Reading the interface between a minibinder and a receiver domain

The target, from a Sunxiuqinia response regulator receiver domain-containing protein: MQQANLLKKIAIVDNALGFFKIDEGKLGKETLKEQVQCFKKAADLLQYLKQLKKDRMLEEFPDYVLIDIHLPDMEADVFLDDLEQLIGATDASEVFILSSSASKQNRDLAMQYPFVSAYLEKPVSADLLEVLIGVKSVDNPPH

The starting design, a minibinder of 73 residues: MTPEEIARARRRFDRFKQSIRKLKEVLDGLDSKKDKKKMQEEIDYNLEVAKKEAKKNPFLTESLEKLIKELSQ

The predicted pose of the binder on its target:
């Protein structure tokens, strides 16, 4: 029975090279190609979600959105305000805020947004990403 | 306490409750003890905030008790 193990989709918003390099060694290329979509800018994610909402394709929203708190194109509070308007209406996505250098102020800011599930310290492990996308350890073949 | 304040407190509590439930799902799927510990710490943080909300707003106490019982299962 595989119905309980439906694979999930992840959107990652991170301008840094760290997430683009995770796919080559940490998750396996096949999994990343199917389940993880990367955005370098806050505006690109917002435009993508706005188009899905306009097209009434709510089932295509990512199940998880992982967002670097330091993005070059948009202040974090502006981005989170805009994202809340898109996700809060649908409840389609769980949002995680990522930072390589946690501060209490940034963690407290992120958790003031009800749609944010957690504040996570980078780097994000392959184990965590595999859980989020629905890949189980039984899928790892023996050598 | 105004109706708006009550509604805001309920919404804030409910969001921490939903976050805790989602984090618990993720934690149960992790293999690494290191990653489980990190996720448990985040659950504990959210639960601490939820407890503070219930202390400020006693009408939330039953909901908090249900959440704690749920997490023990």
């Amino acid at each position: 029975m595989q119905q309980a193990n439906l694979l999930k989709k992840i959107a990652i918003v991170d301008n840094a090279l760290g997430f683009f390099k995770i796919d080559e060694g940490k998750l396996g290329k096949e999994t990343l190609k199917e389940q993880v979509q990367c955005f370098k800018k806050a505006a690109d994610l917002l435009q993508y979600l706005k188009q899905l909402k306009k097209d009434r394709m709510l089932e295509e929203f990512p199940d998880y959105v992982l967002i670097d708190i330091h993005l070059p194109d948009m202040e974090a509070d502006v981005f989170l305000d805009d994202l809340e308007q898109l996700i809060g209406a649908t409840d389609a996505s769980e949002v995680f805020i990522l930072s390589s250098s946690a501060s209490k102020q940034n963690r407290d800011l992120a958790m003031q947004y009800p749609f944010v599930s957690a504040y996570l310290e980078k780097p994000v492990s392959a184990d965590l990403l595999e859980v989020l996308i629905g890949v189980k350890s039984v899928d790892n073949p023996p050598h | 306490m105004t109706p708006e304040e009550i509604a805001r407190a309920r919404r804030r509590f409910d969001r921490f409750k939903q976050s805790i439930r989602k984090l618990k799902e993720v934690l149960d799927g992790l293999d690494s003890k290191k990653d489980k510990k990190k996720m448990q710490e985040e659950i504990d943080y959210n639960l601490e905030v939820a407890k503070k909300e219930a202390k400020k707003n006693p009408f939330l106490t039953e909901s908090l008790e249900k959440l704690i019982k749920e997490l023990s299962q």

The site on the target includes a nonpolar patch formed by Phe96, Ala118, Leu128, Val131 and Leu132, with Met111 and Pro114 offering further nonpolar surface. Its charged residues include Asp91, Glu94, Arg107, Asp108 and Asp127. The binder meets it with two helices and the loop between them.

All structures and binding outcomes here are computed predictions, not laboratory measurements. Each mutant is made from, and compared with, the template, meaning the best design so far. Substitutions are always in the binder.

Q: Would the Arg15→Tyr/Ser19→Gln mutant be a stronger or a weaker candidate for binding?

A: Weaker, by prediction. In the template's first helix, Arg15 forms a salt bridge with target Asp91 and rests on Pro114, while binder Ser19 sits against target Ser117. The mutant cannot be placed reliably. Lost charge or added bulk could be responsible.

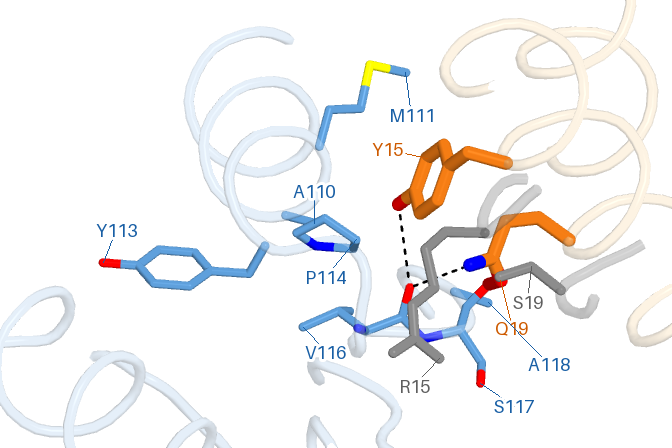
Arg15→Tyr/Ser19→Gln near target Pro114 and Ser117, with old side chains gray, new ones orange and target residues blue. In every panel, a dashed line is a polar contact in that particular model; a bond that most other predictions lack is treated as absent in the text.

Q: Should I expect Arg15→Lys/Leu23→Lys to boost binding?

A: No, expect a decline. Position 15 stays positive, but binder Leu23, which lies against target Phe96 and Ala118, gives way to a charged residue. Burying that charge is plausibly costly, though there is no dependable model of the mutant to confirm it.

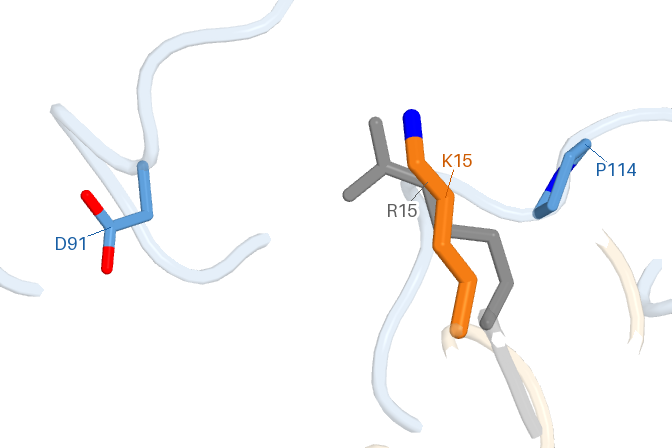
Arg15→Lys beside target Asp91 and Pro114.

Q: How is binding affected by Leu30→Ile?

A: Negatively, in the prediction. From the binder's loop, Leu30 nestles against target Asp127, Leu128 and Val131. The mutant's position is uncertain. Isoleucine is just as greasy but branches nearer the backbone, which suggests that shape matters here.

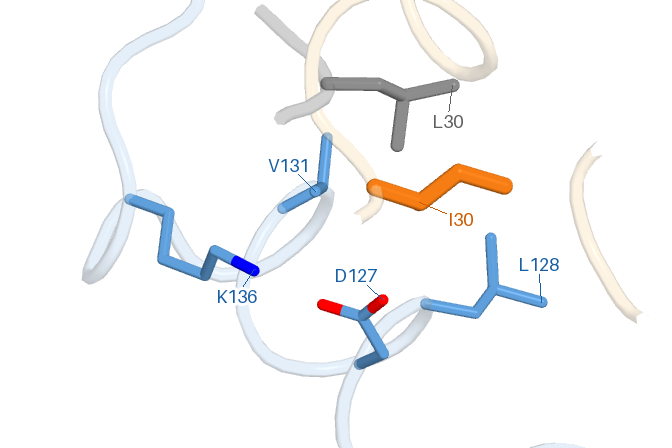
Leu30→Ile among target Asp127, Leu128 and Val131.

Q: Any binding benefit from Lys22→Asn?

A: Yes, a predicted benefit, and this mutant becomes the template. Both side chains lean on target Glu94 from the first helix, so the local contact does not explain the gain. Elsewhere, binder Lys38 now reaches target Leu120 and hydrogen-bonds to the Tyr119 backbone, though it nears the like charge of Arg107. Binder Tyr45 loses its hydrogen bond to target Asp108.

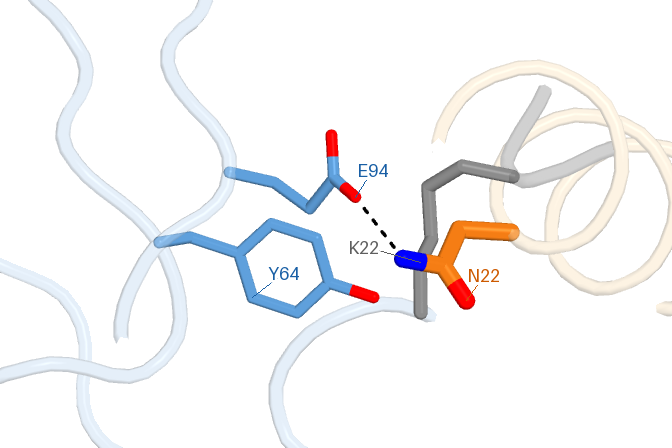
Lys22→Asn next to target Tyr64 and Glu94.

Q: Ser19→Ile would impair recognition of the target. True or false?

A: True, recognition is predicted to suffer greatly. In the new template, Ser19 hydrogen-bonds to target Glu94 and Ser117. The mutant has no trustworthy placement, but isoleucine's side chain cannot make those bonds and may crowd this polar spot.

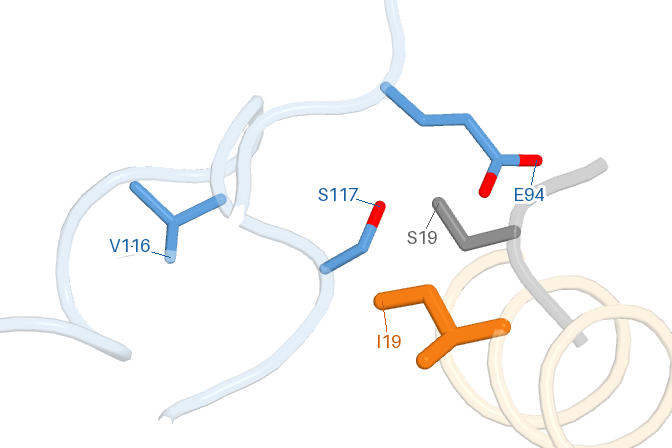
Ser19→Ile with target Glu94, Val116 and Ser117.

Q: Hypothetically, would Ser19→Arg/Asp35→Tyr make binding worse or better?

A: Far worse, as computed. The pair replaces the same small serine along with Asp35, a second-helix residue that hydrogen-bonds to target Ser125 near Asp127. No clear binding arrangement emerges. Crowding at position 19 would fit again, but the tyrosine may share the blame.

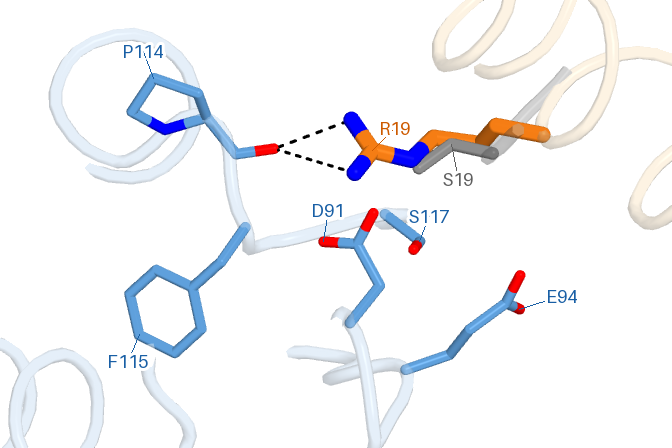
Ser19→Arg near target Asp91, Glu94 and Ser117.

Q: Would Glu25→Asp/Asn46→Ile give a stronger or a weaker candidate?

A: Weaker, the prediction says. Binder position 25 has no lasting target contact with either side chain. In the second helix, Asn46 hydrogen-bonds to the backbone of target Ser117, whereas isoleucine rests on target Ala118. Among other shifts, binder Val26 leaves target Leu132. The new nonpolar contact may not repay the lost bond.

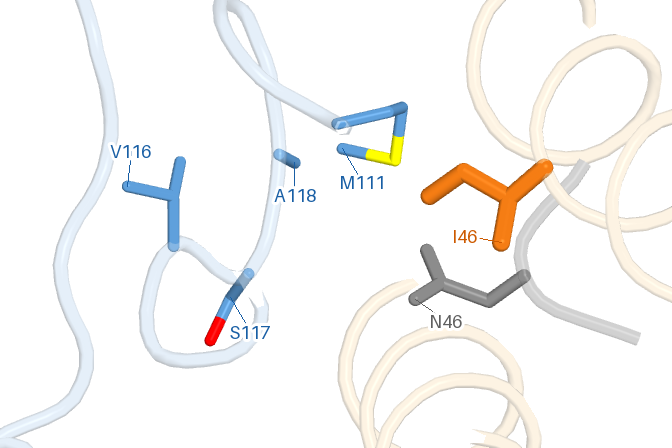
Asn46→Ile beside target Ser117 and Ala118.

Q: Should I expect a boost from Phe16→Trp/Glu42→Asp?

A: No, a decline is predicted, and the binder sits differently. Binder Phe16 lies on target Pro114, while tryptophan only grazes Val116 and Ser117. In the second helix, Glu42 pairs with target Arg107, touches Ala118 and Tyr119, and bonds to the latter's backbone. The shorter aspartate instead meets target Leu120 and the backbone of Glu121, close to that residue's negative charge. Reach may matter, though neither substitution is tested alone.

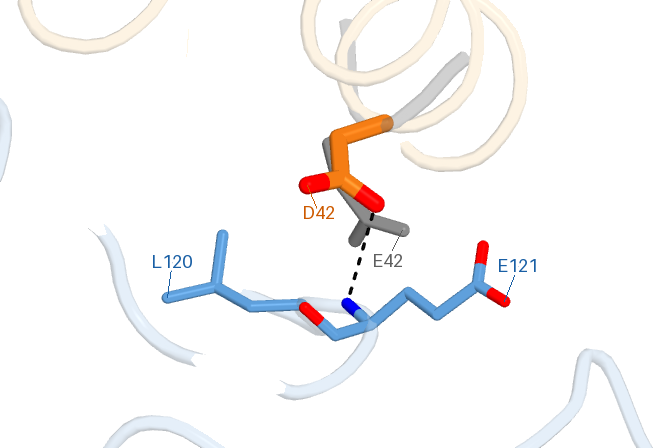
Glu42→Asp near target Leu120 and Glu121, with the old binder overlaid on the new pose.

Q: What does Gly29→Lys/Leu30→Ile do to binding?

A: It lowers predicted binding sharply. Gly29, ending the binder's first helix, only brushes target Asp127, Val131 and Lys136, and the mutant's contacts cannot be established. Isoleucine at position 30 is already unfavorable alone in the starting design, and replacing glycine may further strain the turn into the loop.

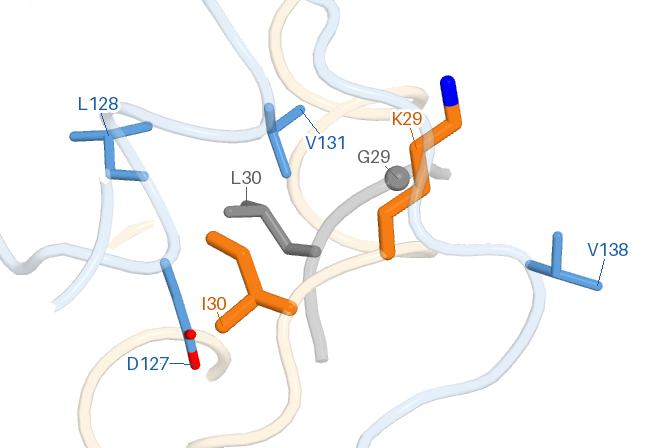
Gly29→Lys/Leu30→Ile by target Asp127, Leu128 and Val131.

Q: Any benefit from Ser32→Tyr?

A: None, it is a large predicted liability. This loop position keeps its backbone hydrogen bond to target Asp127, and tyrosine adds packing there. Binder Leu23 also gains target Ala118. However, binder Lys38 loses target Tyr119 and Leu120, and binder Phe16 leaves target Pro114. Accommodating the ring seems to cost contacts farther away.

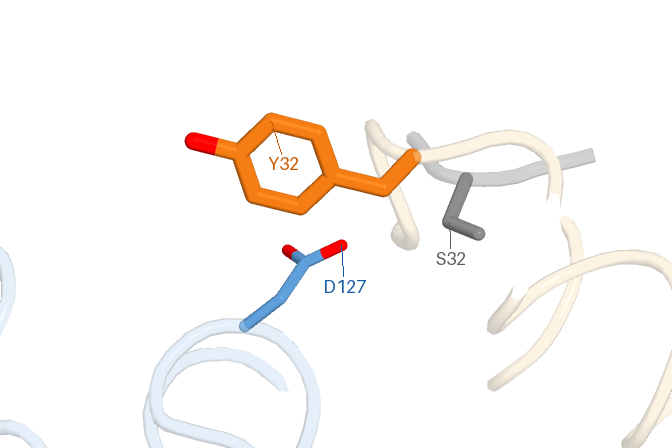
Ser32→Tyr beside target Asp127.

Q: Arg15→Gln/Leu23→Asn would impair recognition. True or false?

A: True, and the computed loss is large. The template's Arg15 pairs with target Asp91 and touches Phe115, while its Leu23 covers target Phe96 and Ser117. The mutant finds no convincing placement, perhaps because it gives up a charge and a hydrophobic side chain together.

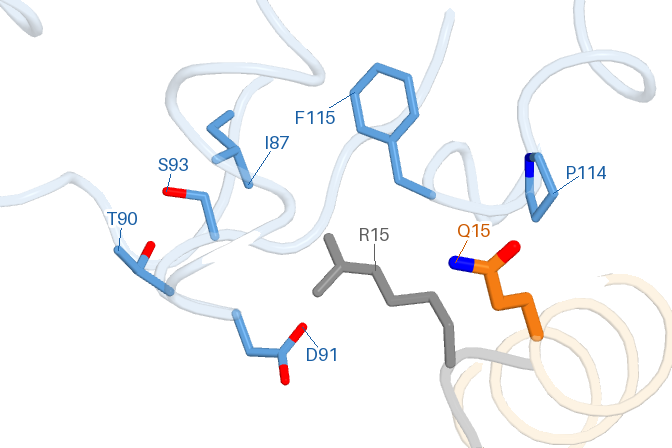
Arg15→Gln near target Asp91, Pro114 and Phe115.

Q: Would Phe16→Arg/Asp31→Ser make this binder worse or better?

A: Far better, by prediction, and both substitutions join Asn22 in the template. Arg16 keeps the contact with target Pro114 and adds a hydrogen bond to the Met111 backbone. In the loop, Ser31 retains the backbone bond to target Asp127 without placing a like charge beside it, and a hydrogen bond to target Lys136 replaces the salt bridge. Binder Arg12 also gains a salt bridge to target Glu84 and a bond to the Gln112 backbone, although binder Ser19 loses its bond to target Ser117. The wider polar network may explain the gain, but neither substitution can be credited alone.

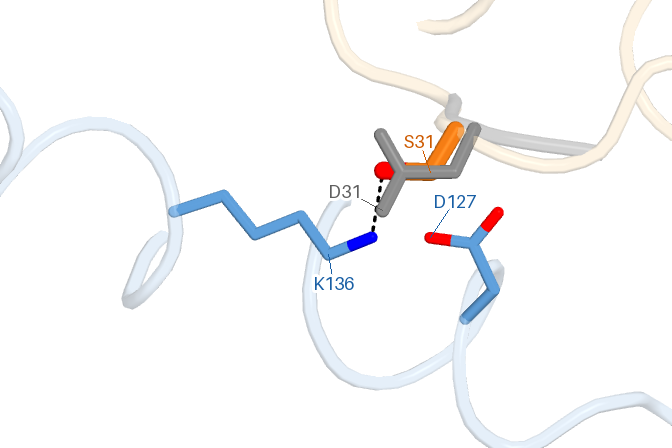
Asp31→Ser with target Asp127 and Lys136.

Q: Is Ser19→Ile/Tyr45→Ala a stronger or a weaker candidate?

A: Much weaker, as modelled. Binder position 19 trades hydrogen bonds with target Glu94 and the Pro114 backbone for nonpolar contact with Ala110, Met111 and Ala118. In the second helix, Tyr45 lies across target Arg107 and Met111 and bonds to Asp108, whereas alanine scarcely reaches Arg107. Binder Arg12 and Arg15 also lose their salt bridges to target Glu84 and Glu94, respectively. Either substitution could drive the decline.

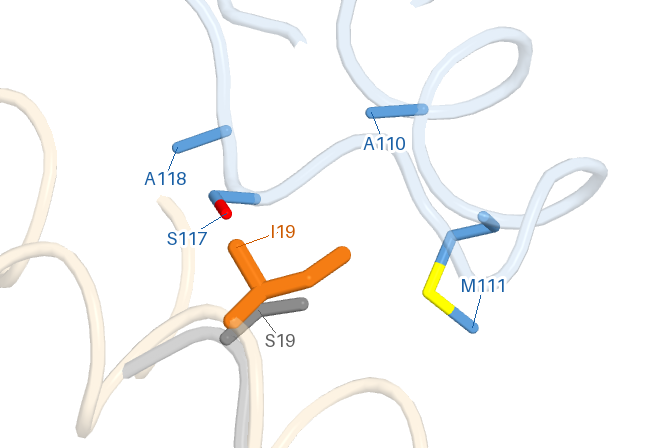
Ser19→Ile near target Ala110, Met111 and Ala118, with the old binder overlaid on the new pose.

Q: Should I expect Ser31→Glu to boost binding?

A: No, expect about the same binding, so the template keeps serine. Glutamate preserves the backbone bond to target Asp127 and forms a salt bridge with target Lys136, but brings negative charge back beside Asp127. Attraction and repulsion may cancel, which cautions against attributing the earlier gain simply to removing a charge here.

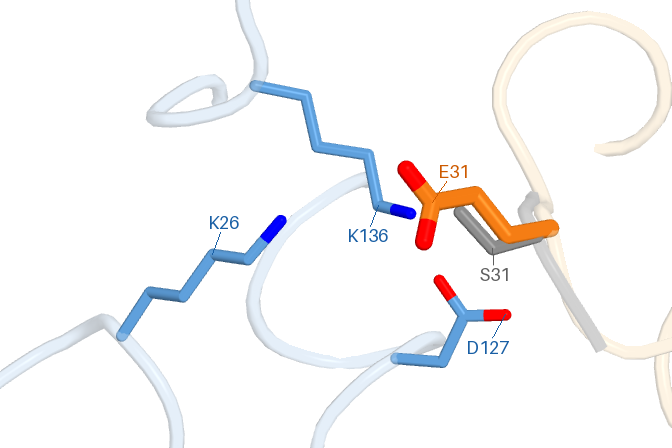
Ser31→Glu near target Lys26, Asp127 and Lys136.

Q: How is binding affected by Arg15→His/Lys38→Met?

A: Negatively, according to the computation. The template's Arg15 now bridges target Asp91 and Glu94 and bonds to the Ser93 backbone. Histidine stays against target Pro114 and Phe115, but its only polar link is a hydrogen bond to Glu94. Binder Met38 still touches target Leu120 but lacks lysine's bond to the Tyr119 backbone. Packing alone appears not to replace these polar links.

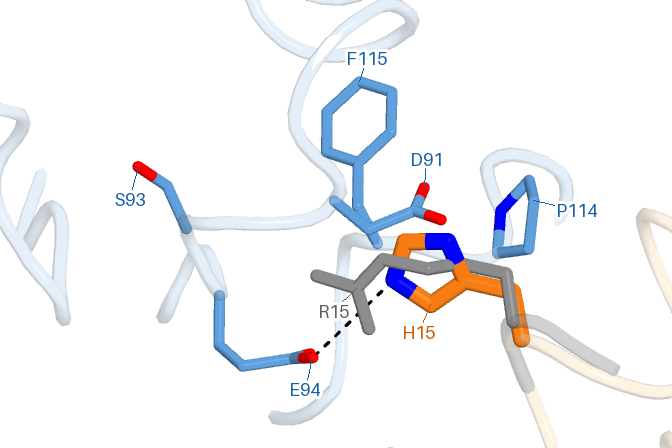
Arg15→His among target Asp91, Glu94, Pro114 and Phe115.

Q: Any binding benefit from Leu30→Asn/Asp35→Tyr?

A: None, the predicted penalty is large. Binder Asn30 gives up leucine's hold on target Leu128 and Val131 and merely skims Asp127. Binder Tyr35 keeps the hydrogen bond to target Ser125 and lies against it. The binder shifts, and its Arg12 and Arg15 lose some contacts. Loss of the loop's hydrophobic anchor is a likely cause, though tyrosine may contribute.

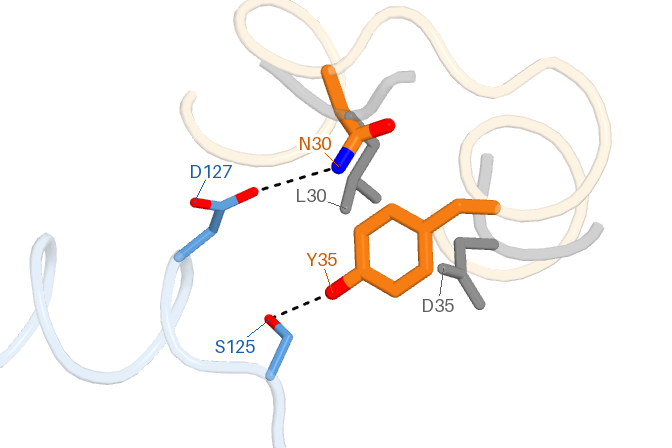
Leu30→Asn/Asp35→Tyr near target Ser125 and Asp127, with the old binder overlaid on the new pose.

The best design overall carries Phe16→Arg/Lys22→Asn/Asp31→Ser. It is predicted to bind far better than the start, and its interface is modelled with confidence.

Its sequence is: MTPEEIARARRRFDRRKQSIRNLKEVLDGLSSKKDKKKMQEEIDYNLEVAKKEAKKNPFLTESLEKLIKELSQ

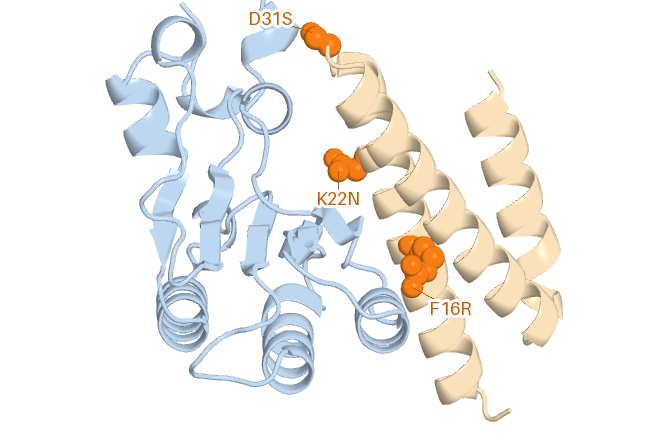
The whole final complex, with the target pale blue, the binder pale orange and side chains that differ from the start as orange spheres.

What, then, does this target want? Along the binder's first helix, the predictions favor arginines at 12, 15 and 16, which between them reach target Glu84, Asp91, Glu94 and nearby backbone. They favor a small polar serine at 19 and asparagine at 22, which in the final design bonds to target Tyr64. Binder Leu23, Val26 and Leu30 cover the nonpolar patch. The loop holds target Asp127 through the backbone of positions 31 and 32, accepting serine or glutamate at 31 and preferring serine to tyrosine at 32.

On the second helix, the favored design keeps Asp35 for target Ser125, Glu42 and Tyr45 for target Arg107, and Lys38 and Asn46 for the backbone of the target's strand. Support for these, and for Arg15, Arg16 and Leu23, comes from paired substitutions, while Arg12 and Val26 rest on modelled contacts alone. The predictions argue against bulk at 19 or 32, polar residues at 23 or 30, even isoleucine at 30, and trading well-placed hydrogen bonds for extra nonpolar contact.